# Designing an antibody Fv against Acidianus Gar1

The target is Gar1, an H/ACA RNA-protein complex protein from Acidianus. All structures and binding outcomes here are model outputs, not measurements. Numbering is sequential along each chain rather than following an antibody scheme.

Target sequence: MTKINTFYLGTFYKQVLEDKWLIKASRDVDYTRHDPIGRIVLDSKGNRVGKVIDVIGNVQNPYALVIPITPSPPKGELYVEFPQRSKKVRRDRR

Starting design: VH: QVQLVESGPEMRKPGESLKISCKTSGYTFTNYLIAWVRQLPGKGLQWMGIINPKDGTARYHPSVQGHVTMSTDSSLTTAYLQWSSLKASDTGIYYCARGPDVKYYVAPYRSWGQGTLVTVSS VL: DIQLTQSPDSLAVSLGERATINCKSSQSLFDERMDSSNLAWYQHKSGQPPKLLFFWVDLRLSGVSDRFSGSGSGTDFTLTIDNLQAEDVALYYCQHDTRYTSNFGQGTKLEIK

The predicted pose of the binder on its target:
Amino acid sequence: MTKINTFYLGTFYKQVLEDKWLIKASRDVDYTRHDPIGRIVLDSKGNRVGKVIDVIGNVQNPYALVIPITPSPPKGELYVEFPQRSKKVRRDRR
Amino acid sequence: QVQLVESGPEMRKPGESLKISCKTSGYTFTNYLIAWVRQLPGKGLQWMGIINPKDGTARYHPSVQGHVTMSTDSSLTTAYLQWSSLKASDTGIYYCARGPDVKYYVAPYRSWGQGTLVTVSS
Amino acid sequence: DIQLTQSPDSLAVSLGERATINCKSSQSLFDERMDSSNLAWYQHKSGQPPKLLFFWVDLRLSGVSDRFSGSGSGTDFTLTIDNLQAEDVALYYCQHDTRYTSNFGQGTKLEIK
């Protein structure tokens, strides 16, 4: 079984641009340590619900902008996954 | 709910002009690009181009560059595709689709019009 | 101009079996910022507009059966349909999309054997 690291992202705050979600952390996060941009968003049950496309705000009040794959924002805490990768799997022009 | 409603079927002769429409609703019109995609008889889907409704900037596939014109009317939340001189080879189904957002350019075409049949024959 | 070539042009697969559709691009579609390739898959049934199945290779939309999976990287991509059902009979297209340009593959017709 492949290990997937998950980190807290936040909770649904509001819908923006009619089809994107703004996610706000309700507790301390450090997006600079685990950059959520490009990561898959998981709901509290581990289901994939979207992908982070931007981080806005400031270091103390960061927001994640998410493009969803589900029709409604999930309730509860959202997480991002970081798959483990070997050096040979790095995303360069292969 | 995002909707794109296209104008009805058209019949024309070669050399005639035509303008078809794509009325949008359920979102802020200027936040998203509009794409046009056609299916000619016996062919697959062909991307024709994309237009930014905020500034009218358009990009066309080379196969239709100079043959069609894309435009928008923000007050009517409507996109248009037009020909000044139709050819028989223009016969096909023409779809509009809501393209990527103008800020992040995240590109899935989630919402489509129902298609407009254009028939060009003598 | 980025060209997409699908294979096969058509295939027939027995109910309950696996269908595999390939898409090859003339240039890499990889987007470093998103850590994925700008490659989408569509299902197109007669009399309906195209339906988006996946974007960024493997990000499946809700409402799309988990029998469908997308994979690949760089220039080679695959759509796989497990446990084929009658409602899966359709044309399937890959698409690359950027801010300024797009193309579709030529399409793959999927039928029940």

Heavy-chain CDR-H1 sits against the target's L17–K20 stretch, while CDR-H3 reaches both that stretch and the strands carrying I53, D54, L65 and I67. Light-chain CDR-L1 meets target I37, R39 and K51–D54, and CDR-L2 extends to I69 and T70. Each round alters the working design, the best so far, and is compared with it.

## Polar contacts across both chains

Round 1 combines heavy-chain D101N with light-chain R33K and S62N. D101 and R33 form salt bridges with target K20 and D54 respectively, and S62 hydrogen-bonds to the target's I69 backbone. The variant is predicted to associate far less readily, and the model cannot place it reliably. Removing one charge and shortening another may disrupt both bridges, but no single change can be blamed.

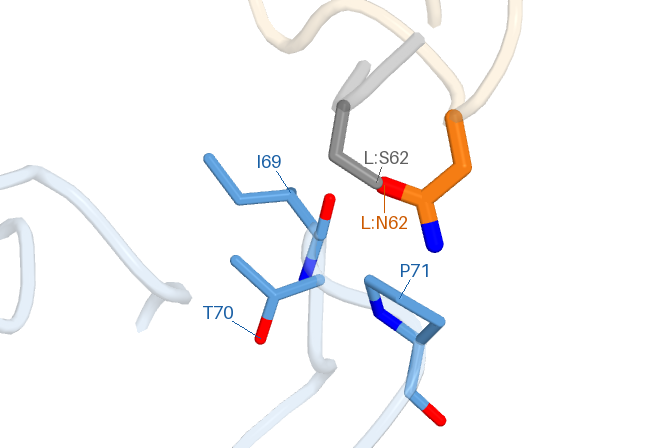
Light-chain S62N near target I69, T70 and P71, with the old side chain gray, the new one orange and target residues blue. Here and below, any dashes link polar atoms that lie close in one sampled model; the text counts only contacts that most of the models share.

Round 2 makes heavy-chain T28N and light-chain S36W and F55Y. T28 hydrogen-bonds to target E18, S36 grazes target K51, and F55 rests on target I67 and I69. Predicted binding is much worse, again with no dependable structure. A bulky tryptophan or a hydroxyl beside the isoleucines could be responsible, as could disturbing T28.

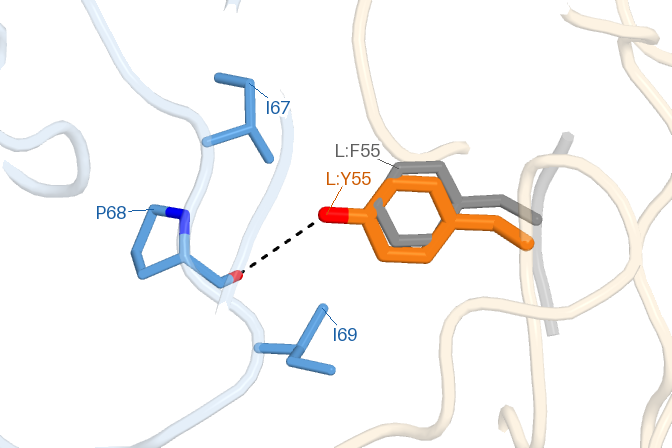
Light-chain F55Y beside target I67, P68 and I69.

Round 3 tries heavy-chain N31R, where the asparagine hydrogen-bonds to target E18. Predicted affinity is about the same, so the starting design stays. The arginine lies against target L17 and forms a salt bridge with E18, while light-chain D58 gains one with target R48. Water may compete too well for these charges to add much.

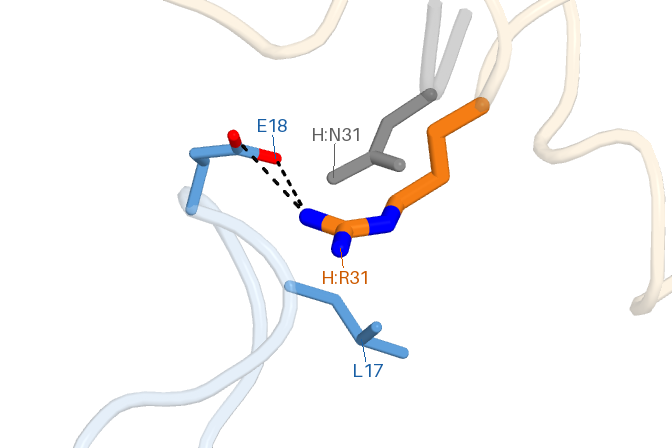
Heavy-chain N31R with target L17 and E18.

## CDR-L1 and CDR-H3

Round 4 makes light-chain F30W, at a position without lasting target contact. Modelling suggests essentially unchanged binding, and the change is not kept. The larger ring reaches target R93 and R94, but this charged tail may be too mobile to offer much grip.

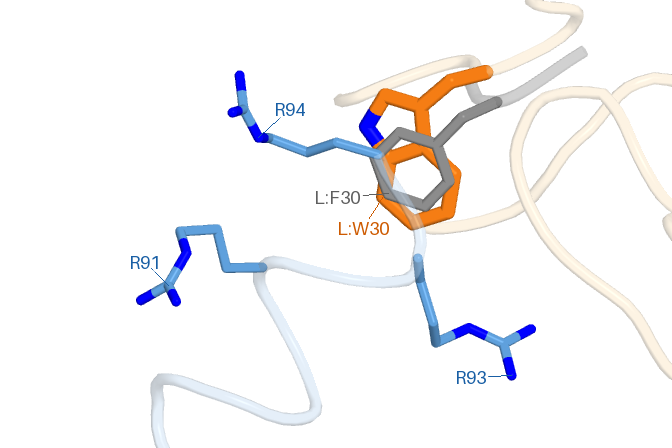
Light-chain F30W near target R91, R93 and R94.

Round 5 shrinks the same phenylalanine with light-chain F30V. The complex is predicted to form about as readily, and F30 stays. Valine also sits clear of the target, suggesting that the ring is dispensable in this design.

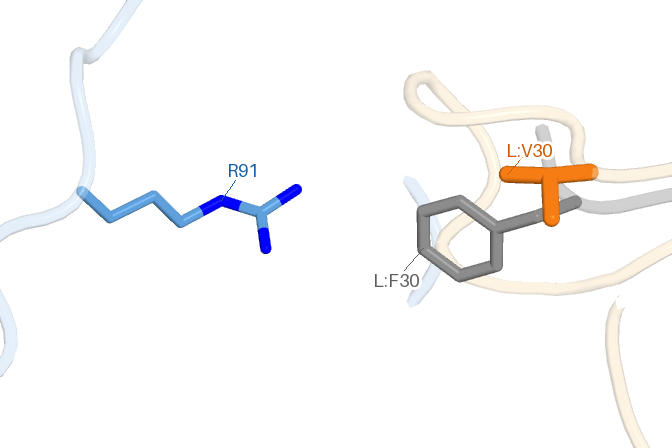
Light-chain F30V near target R91.

Round 6 makes heavy-chain A107G in CDR-H3, where the alanine has no regular target contact. The computed verdict is beneficial, and this becomes the working design. Glycine only brushes target I67, and heavy-chain Y104 loses contact with target I53. The contacts do not explain the gain, though extra backbone freedom may help the loop settle.

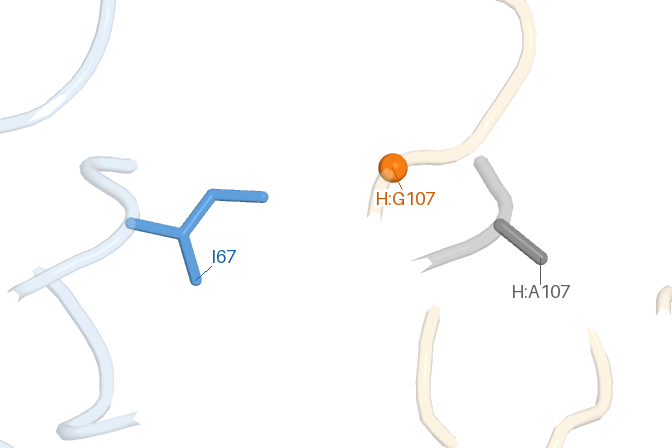
Heavy-chain A107G beside target I67.

Round 7 introduces light-chain D35L, replacing an aspartate that touches target R39 and forms a salt bridge with it. The variant is predicted to associate more readily and is carried forward. Leucine covers target G38 and R39, while light-chain M34 stops packing against target K51. Nonpolar contact with the glycine and the arginine's carbon chain may be worth more than the charge pair.

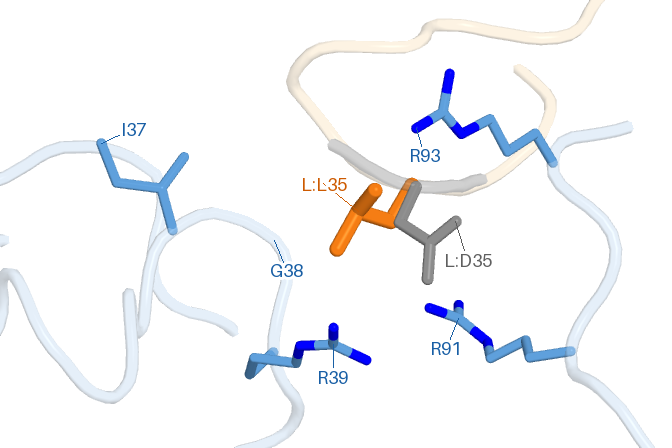
Light-chain D35L among target I37, G38, R39, R91 and R93.

Round 8 tries light-chain F30T. In the current working design, F30 lies against target R93 and R94. Predicted binding is far worse, and no reliable complex emerges. Lost contact alone is a doubtful explanation, since valine was tolerated earlier. A polar side chain may unsettle this version of the loop.

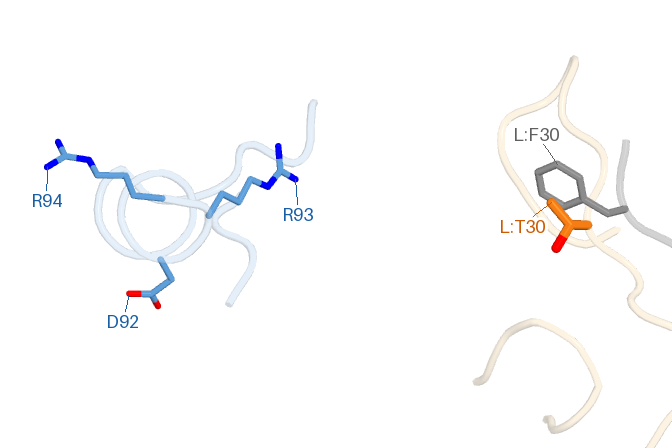
Light-chain F30T near target D92, R93 and R94.

Round 9 replaces that same ring through light-chain F30L. Predicted affinity is indistinguishable from the working design's, which is retained. Leucine gives up the tail contacts, while heavy-chain Y32 gains contact with target L17. Every tolerated residue at light-chain position 30 is nonpolar, which may matter more than reaching the target.

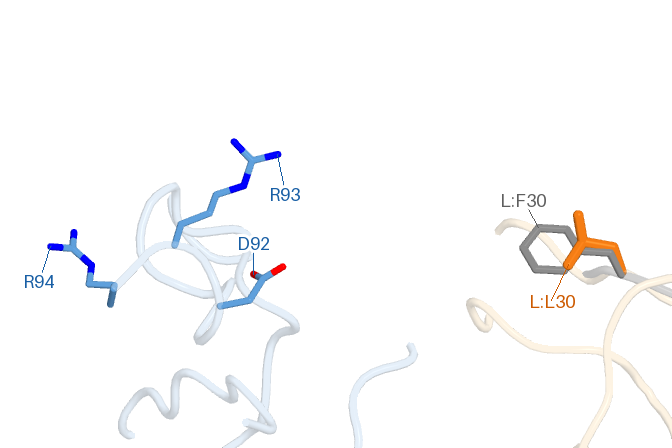
Light-chain F30L near target D92, R93 and R94.

## The target's I67–I69 surface

Round 10 pairs heavy-chain P108E with light-chain F55I. P108 stands clear of the target, and the framework residue F55 rests on target I67 and I69. Modelling suggests better binding, so both changes are kept. E108 remains out of contact, and I55 touches only I69. Light-chain M34 regains packing with target K51, light-chain L59 reaches target R48, and light-chain W56 leaves target I67. The smaller side chain may let the light chain reseat, or removing proline may relax CDR-H3; their effects cannot be separated.

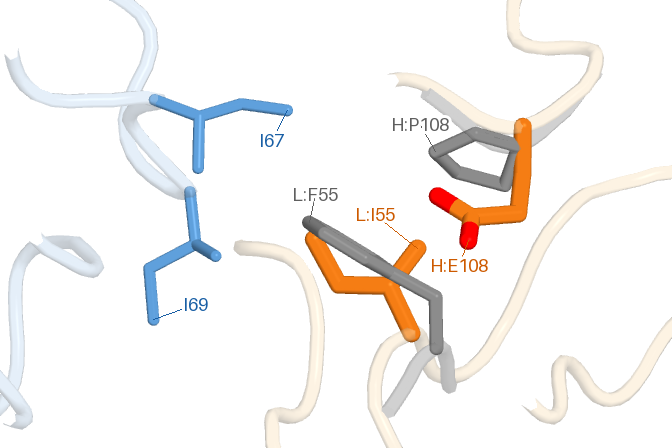
Light-chain F55I and heavy-chain P108E, with target I67 and I69.

## CDR-H1 and the target's L17–K20 stretch

Round 11 makes heavy-chain Y32K. The tyrosine hydrogen-bonds to target D19, K20 and the L17 backbone. The complex is predicted to form about as readily, so the change is not adopted. Lysine keeps the backbone bond, lies against E18 and forms a salt bridge with D19, and heavy-chain N31 gains packing with E18. Repulsion from nearby target K20 may offset these gains.

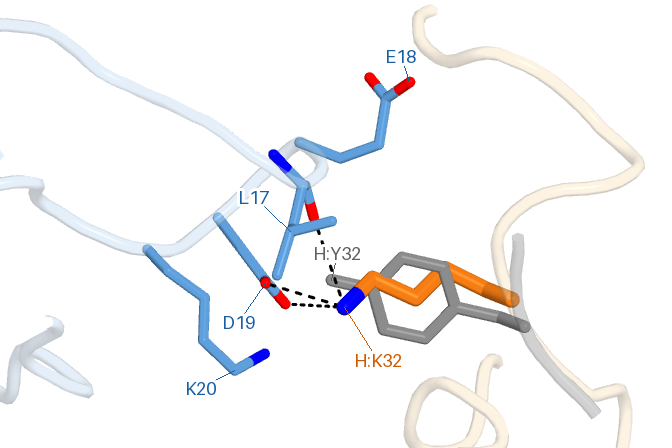
Heavy-chain Y32K with target L17, E18, D19 and K20.

Round 12 combines heavy-chain Y32K with heavy-chain A58T and light-chain S102T. Y32 has the same hydrogen bonds, and neither A58 nor S102 steadily touches the target. The computed verdict is beneficial, and all three enter the working design. K32 again meets target E18 and D19 near K20, now without the L17 bond. Heavy-chain N31 gains packing with E18 as heavy-chain Y27 loses it. Both threonines stay out of contact. Since Y32K alone was neutral, one or both may act indirectly, perhaps together with the lysine.

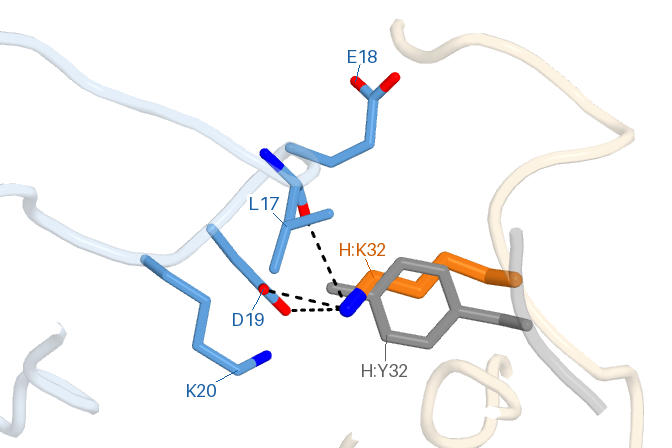
Heavy-chain Y32K beside target L17, E18, D19 and K20.

## Around target D54 and the flanking loops

Round 13 makes heavy-chain N31F and light-chain R33Y and L61I. N31 touches and hydrogen-bonds to target E18. R33 contacts target I37, bonds to the I53 backbone and pairs with D54, while L61 skims target I69. The variant is predicted to associate less readily and is dropped. F31 keeps only packing, I61 still skims I69, and Y33 keeps I37 but trades its polar contacts for a backbone bond to target R91. Heavy-chain T28 and K32 each lose an E18 contact, and light-chain S62 loses a bond to I69. Losing polar partners for the two acidic residues is a plausible cause.

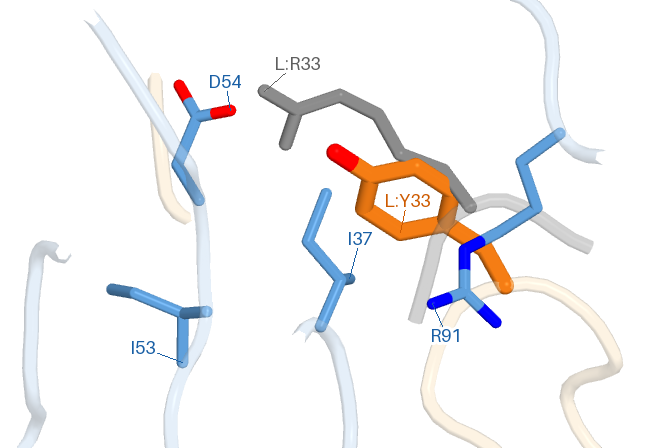
Light-chain R33Y with target I37, I53, D54 and R91.

Round 14 tries heavy-chain Y104W. The tyrosine nestles among target L17, I53, D54 and L65 and hydrogen-bonds to D54. Predicted binding is worse, so Y104 stays. Tryptophan keeps all those contacts, but heavy-chain N31 loses packing with target E18, and light-chain S62 loses a bond to target I69. The larger ring may nudge both edges of the interface out of place.

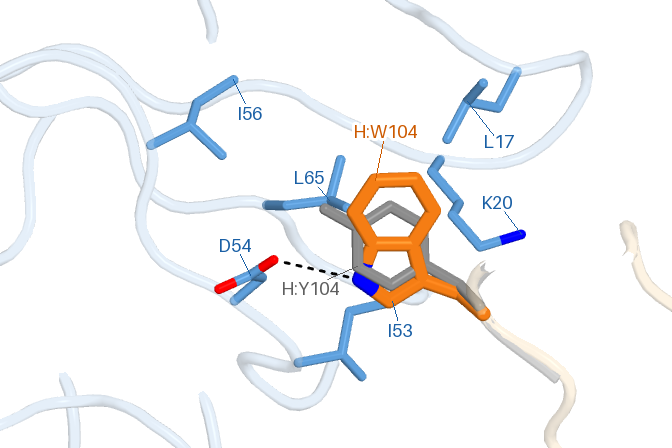
Heavy-chain Y104W among target L17, K20, I53, D54, I56 and L65.

## Charges facing target E18 and D19

Round 15 reverses a charge with heavy-chain K32D. The lysine lies against target E18 and pairs with D19, close to K20. The variant is predicted to bind far more loosely and is set aside. Aspartate holds no lasting contact, the binder shifts, and heavy-chain N31 loses packing with E18. The two target acids likely repel it, whereas both tyrosine and lysine can donate hydrogen bonds here.

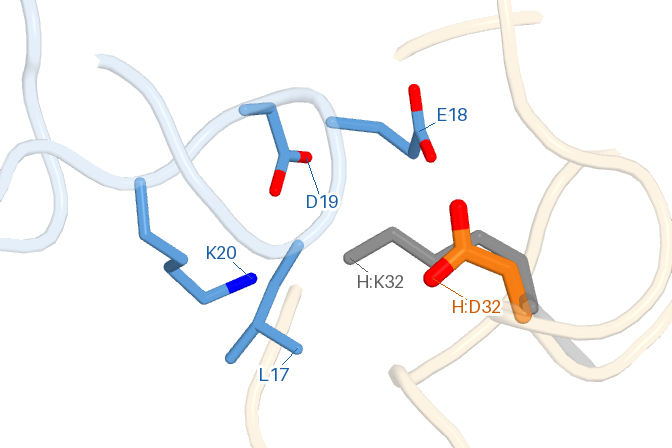
Heavy-chain K32D near target L17, E18, D19 and K20.

Round 16 combines heavy-chain T28K and R98A with light-chain L59F. T28 hydrogen-bonds to target E18, R98 forms a salt bridge with target D19, and L59 fits against target I40, R48 and I69. Modelling suggests much poorer binding, with no trustworthy placement, and the changes are dropped. Alanine cannot keep the D19 bridge, but disturbing T28 or crowding the L59 site could also contribute.

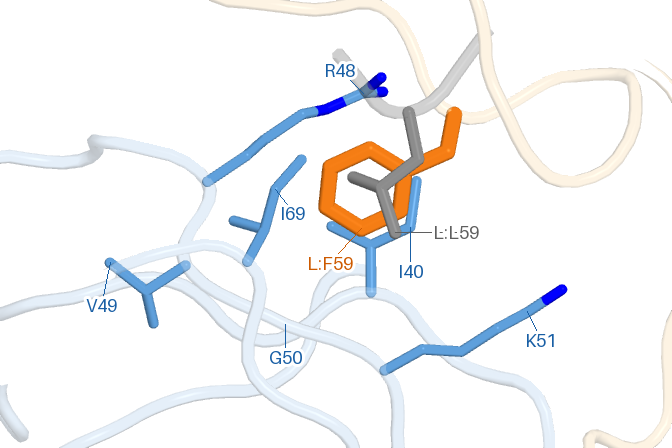
Light-chain L59F with target I40, R48, V49, G50, K51 and I69.

## What the predictions favor

The best design comes from round 12. It carries heavy-chain Y32K, A58T, A107G and P108E, and light-chain D35L, F55I and S102T. It is predicted to bind far better than the start, with a confidently modelled interface.

Final design: VH: QVQLVESGPEMRKPGESLKISCKTSGYTFTNKLIAWVRQLPGKGLQWMGIINPKDGTTRYHPSVQGHVTMSTDSSLTTAYLQWSSLKASDTGIYYCARGPDVKYYVGEYRSWGQGTLVTVSS VL: DIQLTQSPDSLAVSLGERATINCKSSQSLFDERMLSSNLAWYQHKSGQPPKLLFIWVDLRLSGVSDRFSGSGSGTDFTLTIDNLQAEDVALYYCQHDTRYTTNFGQGTKLEIK

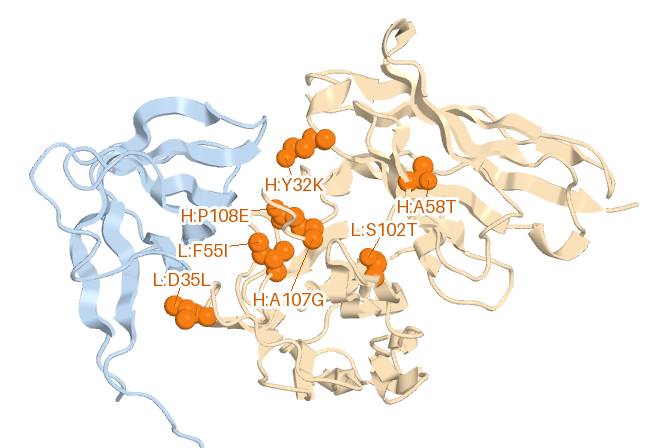
The whole final complex, with the target pale blue, the binder pale orange and side chains that differ from the start as orange spheres.

The predictions favor hydrogen-bond donors and positive charges facing target E18 and D19, supplied by heavy-chain T28, N31, K32 and R98. Heavy-chain D101 pairs with target K20. Target D54 is held by light-chain R33 and heavy-chain Y104, whose ring also covers the neighboring hydrophobic patch. Light-chain S62 bonds to the target's I69 backbone. Support for keeping T28, R98, D101, R33 and S62 comes only from their contacts and from combined changes.

Moderately sized nonpolar side chains suit the rest: light-chain L35 on target G38 and R39, M34 on K51 and I53, and I55 and L59 around I69. Glycine is favored at heavy-chain 107. The predictions argue against aspartate at heavy-chain 32, tryptophan at heavy-chain 104 and threonine at light-chain 30. Added salt bridges and contacts with the target's basic tail do not by themselves improve predicted binding.